Reading a nanobody interface with a Pseudomonas XRE family transcriptional regulator

Target sequence, possibly a single domain of the regulator: MRHLVITGFYPDEKQDDSLQFELAVKDYELNQALAQLTESKTLEELEPGELELTEHQVRQVADLLKIDFPDGLEYFIGARAGA

Starting nanobody sequence: EVQLVESGGGVVQPGRSLRLSCAASGFTFSRAQMHWVRQAPGKGLEWIGWIINDGRTEYNPSLKSLVTISRDDSTNTLYLQMNSLRAEDTAIYYCARRIRRPTSPEGGYWGKGTLVTVSS

Predicted starting complex, target first:
Amino acid sequence: MRHLVITGFYPDEKQDDSLQFELAVKDYELNQALAQLTESKTLEELEPGELELTEHQVRQVADLLKIDFPDGLEYFIGARAGA
Amino acid sequence: EVQLVESGGGVVQPGRSLRLSCAASGFTFSRAQMHWVRQAPGKGLEWIGWIINDGRTEYNPSLKSLVTISRDDSTNTLYLQMNSLRAEDTAIYYCARRIRRPTSPEGGYWGKGTLVTVSS
Repeated sequence: MRHLVITGFYPDEKQDDSLQFELAVKDYELNQALAQLTESKTLEELEPGELELTEHQVRQVADLLKIDFPDGLEYFIGARAGA
Repeated sequence: EVQLVESGGGVVQPGRSLRLSCAASGFTFSRAQMHWVRQAPGKGLEWIGWIINDGRTEYNPSLKSLVTISRDDSTNTLYLQMNSLRAEDTAIYYCARRIRRPTSPEGGYWGKGTLVTVSS
């Protein structure tokens, strides 16, 4: 079953591509809400790969998931193969 | 200057395996997030997967069973292993560093690509 993962990385000028933040979203209904929020699609319609989130989208996703995202990072969302 | 040079492409028969290489220079490869992306004739870009500095990989779910990405930090080389090749795997294969939109060239560093043709 596909699920979404949110990852955070430093901006490119740091020249350090290490993973700084990772959150796997396992709940099916939250994943459908995230796909709709970020791309206006169902989870099954998402293109593979990573989508960079805008600042507005990061705030919307934070509200949806009830979490805080660390400052100073660029955030991405992408589908992963299920366990 | 960031440079990425893919190699290993060519004509292969269906059912065969192929390993592509990407030689990297101009940045600290051992700290880099690297990607493979392909583009079939007349199609858009299709993300294959990424590998980060500690060797962890993530793959396009539809390709996960067919491909393996690896890295060799001692030679600054990224690899893509492809198995059980089919005609639909015919594409130009690109390596890329830190792409922001994997289905678009915007925001990343890309190689020139290497052509793989799967044909009888």

The target site is rich in acidic residues. It comprises D12 in a helix; F9, E22, E74, F76 and R80 in strands; and Y10, P11, Q15 to L19, E47 to E52 and A81 in loops. Nothing here is measured: every structure and outcome is a computed prediction.

Numbering is sequential along each chain and follows no antibody scheme. All mutations are in the binder, whose three binding loops are CDR1, CDR2 and CDR3. Each design is made from, and compared with, the best so far, called the working design.

1. Q: How do R31K, Q33L and I52L alter the interaction with the target? A: The predicted interaction is enhanced. In CDR1, K31 gives up arginine's salt bridge to target D16 and hydrogen bond to target S18, but rests against target D16 and keeps its backbone bond to target D17. L33 preserves glutamine's contacts with target F9 and D17, while position 52 in CDR2 shifts from target L19 to F9. Two leucines may suit that aromatic ring, although no single mutation can be credited. This becomes the working design.

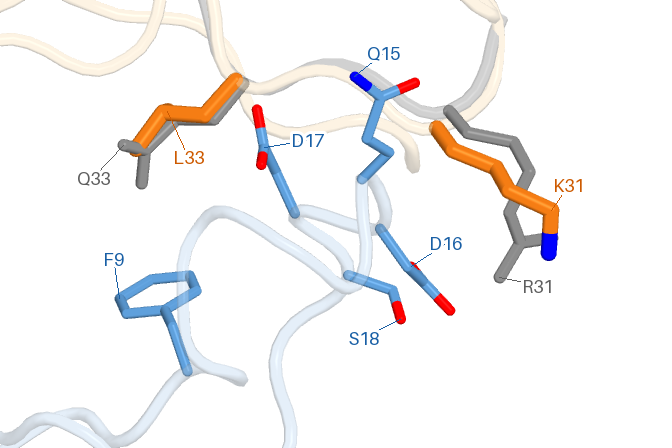
R31K and Q33L near target F9, D16 and D17, with old side chains gray, new ones orange and target residues blue. These views use one predicted model apiece and draw its polar contacts as dashes; the text goes by what most predictions agree on, which may be fewer bonds.

2. Q: How does the N53G, R98Y, Y109K variant compare with the working design in predicted affinity? A: It falls short. In CDR3, R98 forms salt bridges with target D12, D17 and E74 and a hydrogen bond to the backbone of target Y10; tyrosine merely lies against target D12. G53 loses target S18, and K109 loses a faint contact with target D12. Removing a positive charge from among these acids is the likeliest cost. The mutations are dropped.

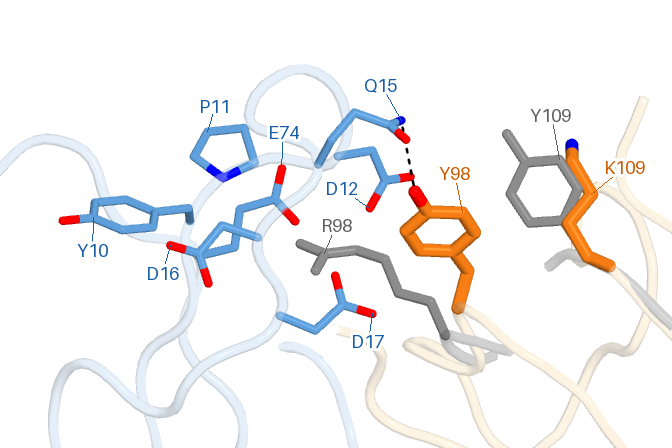
R98Y and Y109K near target Y10, D12, D17 and E74.

3. Q: Is modelled binding enhanced by K31I, N53K and E58D? A: No, it is greatly diminished. K53 still meets target S18, and D58 still pairs with target R80. However, the backbone bond from position 31 moves from target D17 to S18, L33 lets go of target D17, and L52 leaves target F9. This suggests that CDR1 has slipped along the target loop. The working design stands.

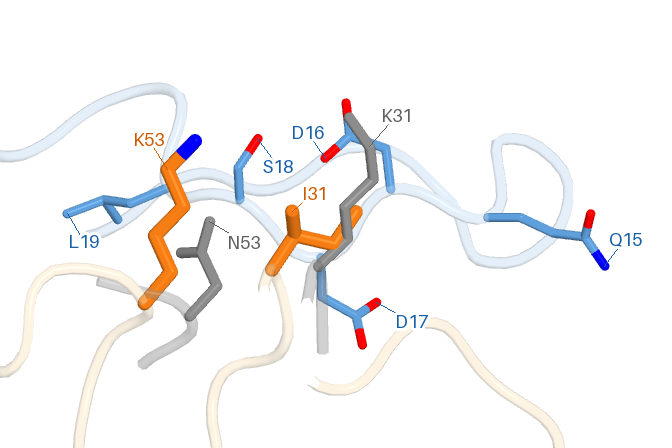
K31I and N53K beside target Q15 to L19.

4. Q: How do T28I and P105R affect this binder? A: It is predicted to outperform the working design by a wide margin. Neither original residue has a steady target contact; I28 only grazes target Q15, and R105 finds no lasting partner. Elsewhere, R101 and P102 settle against target L51, and P61 against target A81. Replacing proline may let CDR3 rearrange, and added positive charge may suit the acidic site, but the new side chains' own contacts do not explain the gain. Both mutations are carried forward.

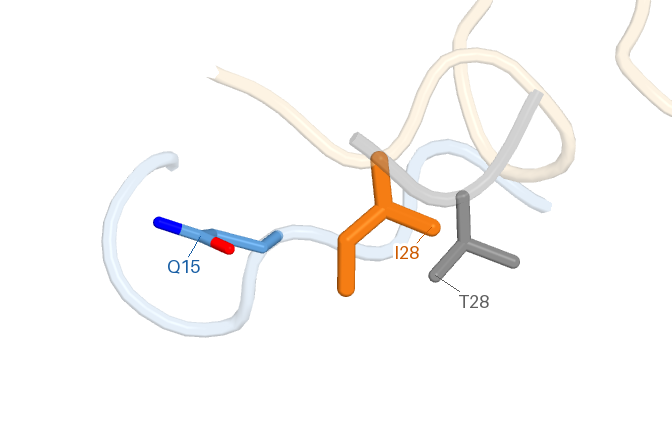
T28I beside target Q15.

5. Q: Do H35K, W50N and R100F hurt predicted binding? A: Yes, severely. In the working design, W50 lies against target E50 and hydrogen-bonds to it, H35 brushes the same residue, and R100 shares a backbone bond with target E52. The variant cannot be placed reliably on the target, so its contacts are unknown. A disturbed hold on this acidic loop is plausible, but only an inference. None of the mutations is kept.

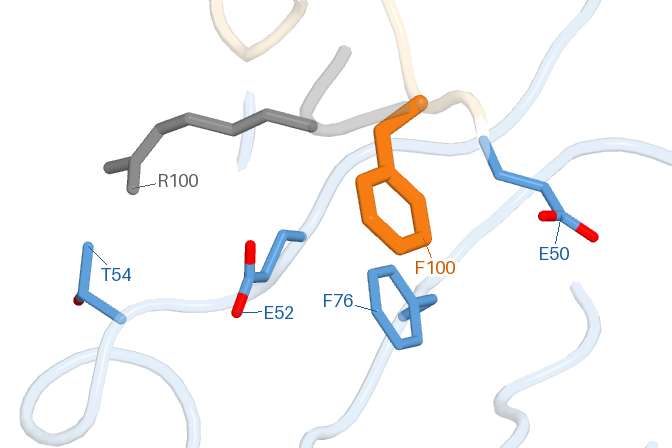
R100F with target E50, E52, T54 and F76.

6. Q: Is the H35K, N53S, T103R variant expected to bind less well than the working design? A: Yes, much less well. Where T103 skims target E47, arginine forms salt bridges with target E39 and E47. Yet K35 loses histidine's light contact with target E50, W50 loses its hydrogen bond there, and S53 hardly reaches target S18. R98 also loses its salt bridge to target D12. The new charge pairs apparently cannot offset these losses, and the variant is set aside.

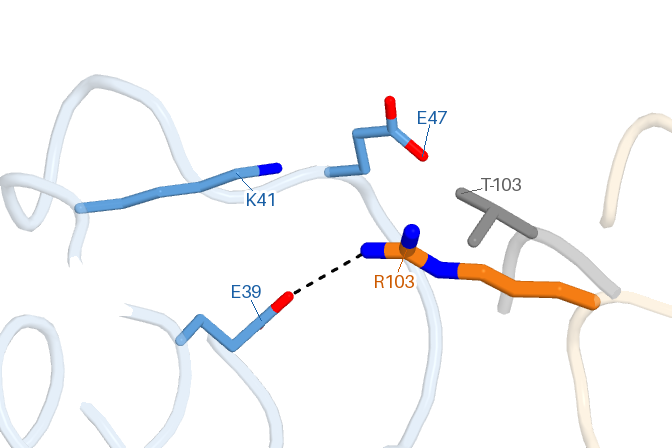
T103R with target E39, K41 and E47.

7. Q: How do N53Y and R98K alter the interaction? A: The computed interaction is sharply diminished. Position 53 moves from target S18 to L19. K98 keeps the bonds to target Y10 and D12 but loses the salt bridges to target D17 and E74. Arginine's broad guanidinium group can engage several acids at once, which lysine's single amine probably cannot reproduce here, though N53Y may share the blame. The working design is unchanged.

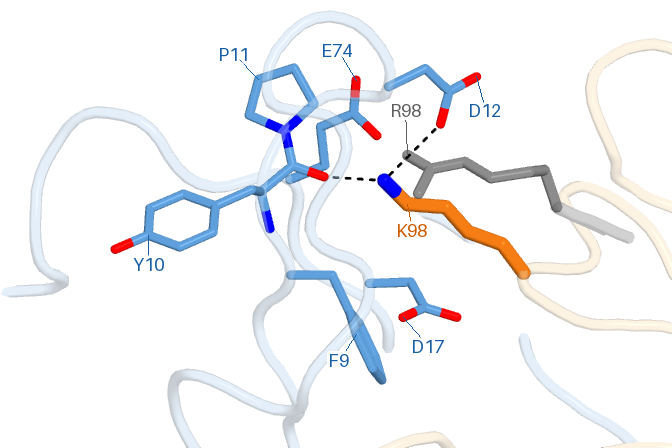
R98K among target Y10, D12, D17 and E74.

8. Q: How does the K31R, L52I, R56K variant compare with the working design in modelled affinity? A: It falls far short. R31 adds a salt bridge to target D16, and K56 preserves the one to target E22. The visible loss is at position 52, where leucine sits against target L19 and isoleucine scarcely reaches it. Branching nearer the backbone may fit this spot poorly, although the contact change is small for so large an effect. Nothing is carried forward.

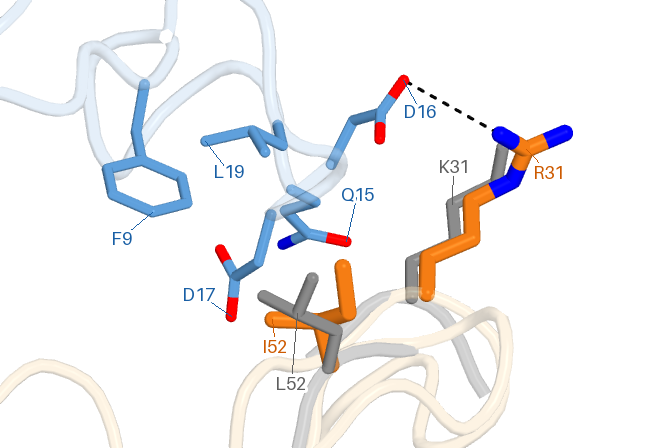
K31R and L52I near target F9, D16, D17 and L19.

9. Q: Is predicted binding enhanced by K31R, A32S and R56K? A: No, it is essentially unaltered. R31 keeps the backbone bond to target D17, which S32 touches as lightly as alanine does. K56 loses the salt bridge to target E22, suggesting that this pair is dispensable. Design 8 shares K31R and R56K, so L52I is the likely cause of its decline, unless A32S compensates here. The working design stays.

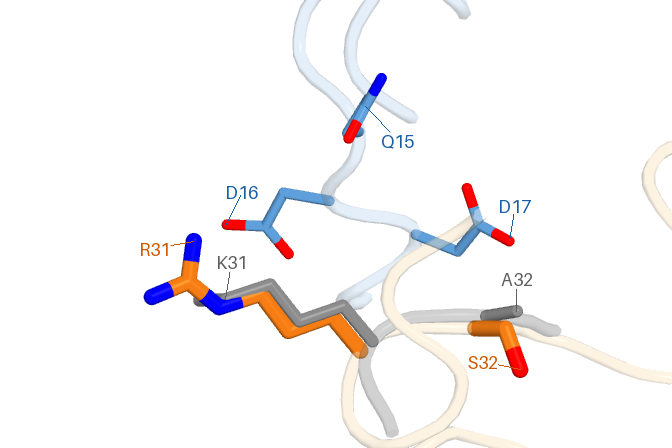
K31R and A32S beside target Q15, D16 and D17.

10. Q: How do K31H, A32N and Y109N affect the binder? A: It is predicted to underperform the working design substantially. N32 gains a hydrogen bond to the backbone of target D17, but both its neighbours lose that residue, and H31 lies against target S18 instead. N109 also lacks tyrosine's hydrogen bond to target D12. The new bond seems a poor trade for the earlier CDR1 arrangement. These mutations are discarded.

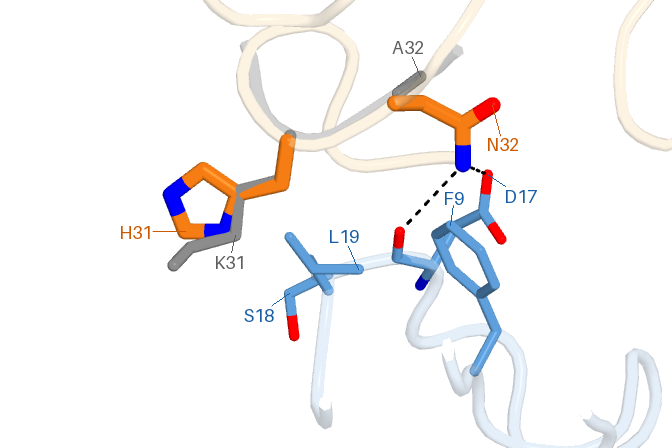
K31H and A32N near target F9, D17, S18 and L19, with the old binder laid onto the new pose.

11. Q: Do I28F, A32L and P102T hurt modelled binding? A: Yes, badly. Before mutation, I28 and A32 lightly touch target Q15 and D17, respectively, and P102 rests on target L51. No dependable arrangement emerges for the variant, so there are no new contacts to explain the result. Larger side chains might crowd CDR1, and losing proline might loosen CDR3. The working design is retained.

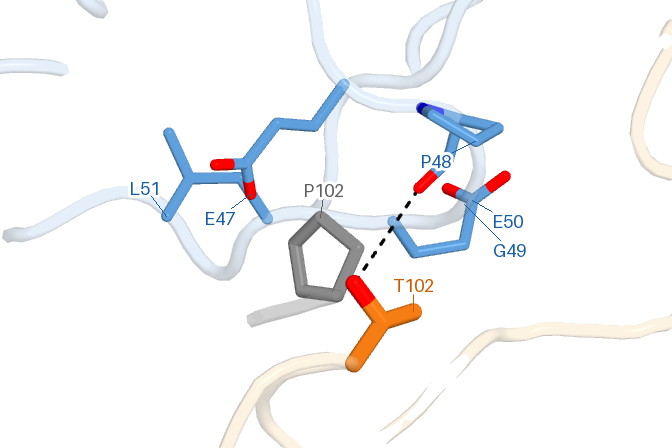
P102T beside target E47 to L51.

12. Q: Is the K31R, L33R, R97N variant expected to bind less well than the working design? A: Yes, less well. R31 preserves lysine's contacts, and R33 keeps leucine's while adding a salt bridge to target D17. In CDR3, however, R97's salt bridges to target D12 and D17 give way to a glancing contact with the latter, and P102 leaves target L51. Charge at position 33 apparently does not replace charge at 97. The variant is dropped.

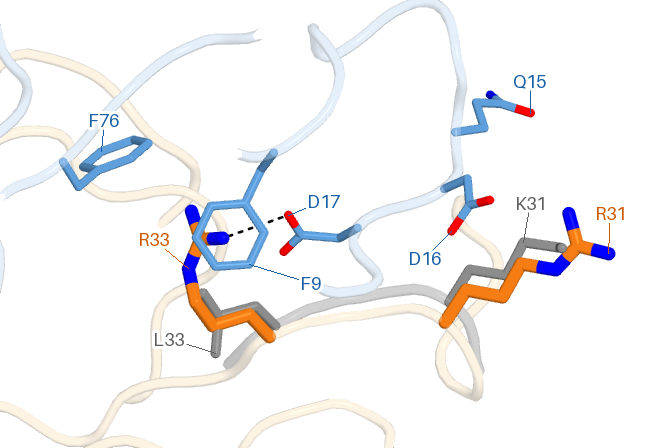
K31R and L33R near target F9, D16, D17 and F76.

13. Q: How do I28H, R97Y and T103N alter the interaction? A: The predicted interaction is greatly diminished. Y97 touches and hydrogen-bonds to target D17 but cannot make arginine's salt bridges to target D12 and D17. H28 still grazes target Q15, and N103 loses a faint contact with target E47. As in design 12, the missing charge at 97 is a likely contributor, though W50 also loses its hydrogen bond to target E50. None is adopted.

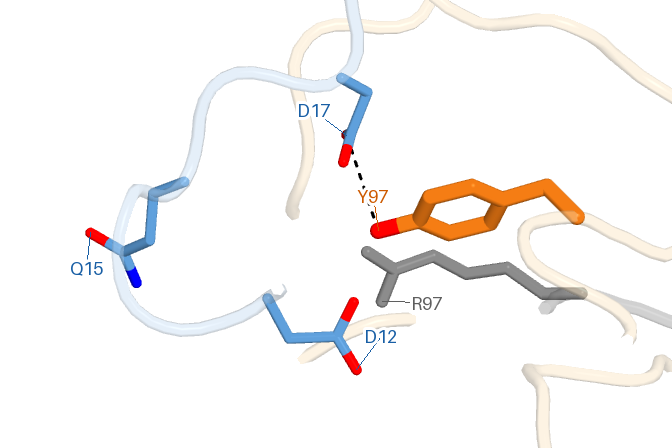
R97Y with target D12, Q15 and D17.

14. Q: How does the L33M, D54N, R101G variant compare with the working design in computed affinity? A: It outperforms it. M33 makes the same contacts as leucine with target F9 and D17. Position 54 has no steady partner before or after, and G101 only skims target E50 and L51, whereas arginine rests on the latter. These contacts do not explain the gain; removing an acid or making CDR3 more flexible might help. All three mutations enter the working design.

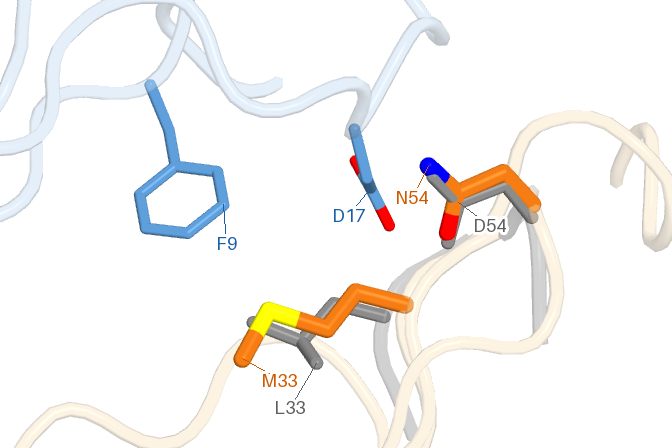
L33M and D54N with target F9 and D17.

15. Q: Is modelled binding enhanced by K31R and L52V? A: No, it is greatly diminished. L52 spans target F9 and L19, and the shorter valine holds neither. The backbone of R31 now bonds to target S18 as well as D17, while M33 loses target D17. Since K31R is tolerated in design 9, this again suggests that position 52 needs leucine's reach. Neither mutation is kept.

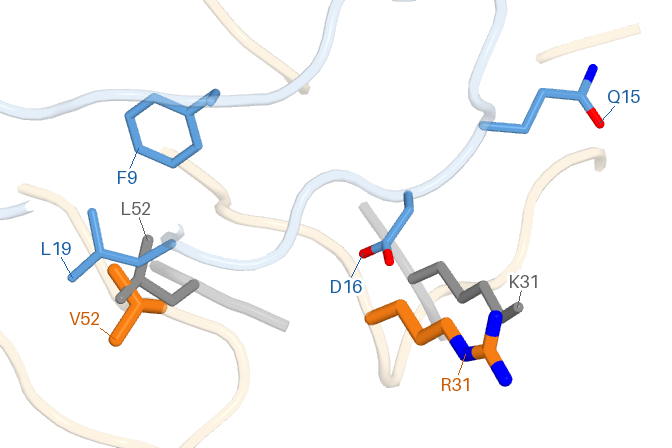
K31R and L52V near target F9, Q15, D16 and L19.

16. Q: How do N53H and R100K affect the binder? A: It is predicted to match the working design closely. H53 rests on target S18 as asparagine does. K100 keeps the backbone bond and salt bridge to target E52 but loses target E74, suggesting that E52 is its more important target partner. L52 also loses contact with target F9, without an evident net cost. The working design stays as it is.

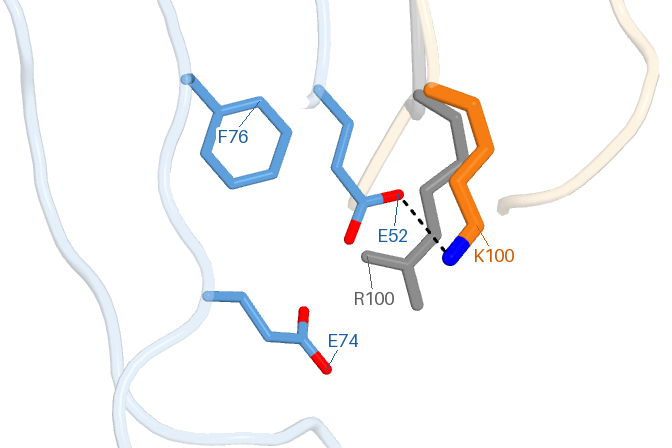
R100K with target E52, E74 and F76.

17. Q: Do M33I, R97N and R100H hurt predicted binding? A: Yes, greatly. They replace the methionine lying on target F9 and D17, the arginine pairing with target D12 and D17, and the arginine pairing with target E52 and E74. The variant's placement is too uncertain for contacts to be read. Asparagine is neutral and histidine mostly so, making lost charge attraction a reasonable guess. The mutations are left behind.

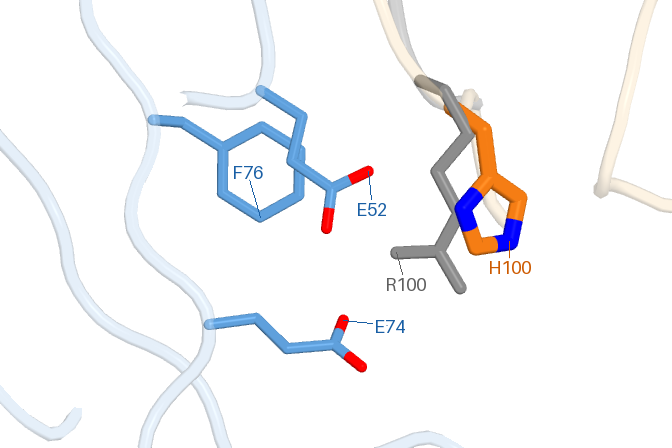
R100H near target E52, E74 and F76, with the variant laid onto the earlier design's pose.

18. Q: Is the R56A, R98K variant expected to bind less well than the working design? A: Yes, far less well. A56 gives up target E22. K98 pairs with target D12 and E74 and touches target F76, but loses target Y10 and D17; neighbouring R97 loses its salt bridge to target D12. Design 9 tolerates losing target E22, so R98K is the stronger suspect. The working design holds.

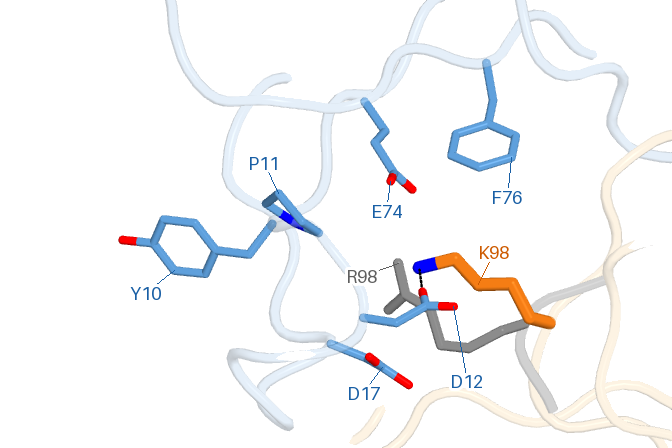
R98K among target Y10, D12, D17, E74 and F76.

19. Q: How do K31E and R98K alter the interaction? A: The modelled interaction is sharply diminished. E31 puts a negative charge near target D16, where repulsion is likely, and adds a backbone bond to target S18. K98 keeps target Y10 and D12 but loses target D17 and E74, and R97 again loses its salt bridge to target D12. Either mutation could be costly, and neither is kept.

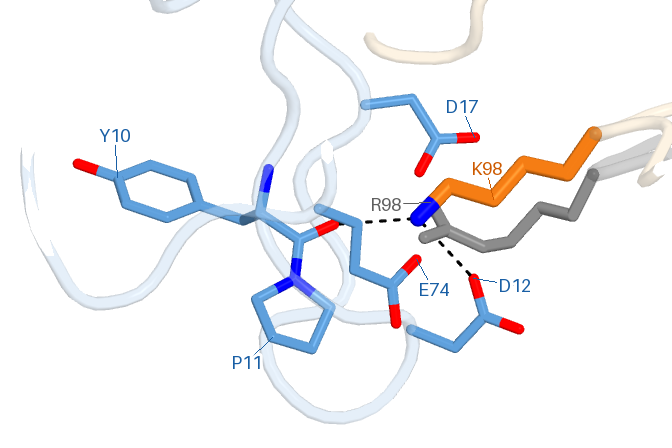
R98K with target Y10, P11, D12, D17 and E74.

The best design overall is design 14, which is predicted to bind far better than the start. Relative to the start, it carries T28I, R31K, Q33M, I52L, D54N, R101G and P105R.

Final sequence: EVQLVESGGGVVQPGRSLRLSCAASGFIFSKAMMHWVRQAPGKGLEWIGWILNNGRTEYNPSLKSLVTISRDDSTNTLYLQMNSLRAEDTAIYYCARRIRGPTSREGGYWGKGTLVTVSS

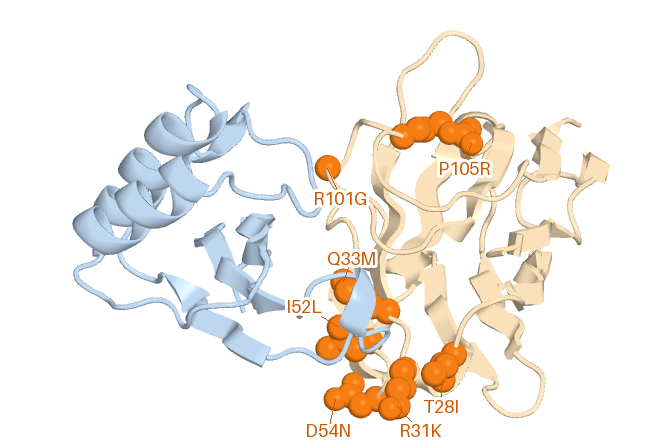
The whole final complex, with the target pale blue, the binder pale orange and side chains that differ from the start as orange spheres.

Against this target, the predictions favor well-placed positive charge in CDR3. Binder R97 and R98 share target D12 and D17, R98 also reaches target Y10 and E74, and R100 holds target E52 and E74. Every design replacing R97 or R98 fares worse, even with lysine at 98, though each carries other mutations too. Lysine appears acceptable at 100.

They also favor nonpolar side chains around target F9 and L19: methionine or leucine at binder position 33, and leucine at 52. The backbone bonds from binder positions 31 and 33 to target D17 persist in every improved design, with a small residue between them. Binder W47, W50, N60, P61, P102 and T103 cover the target loop from E47 to L51, while binder E58 pairs with target R80 and binder Y109 bonds to target D12. The separate worth of these contacts is untested, as is that of binder I28, N54, G101 and R105.

The predictions argue against neutral residues at binder positions 97, 98 and 100, isoleucine or valine at 52, an acid at 31, bulk at 32, and changes that draw CDR1 from target D17 toward S18. Both designs with H35K also fare poorly. Overall, they favor preserving the central contacts over adding salt bridges at their expense.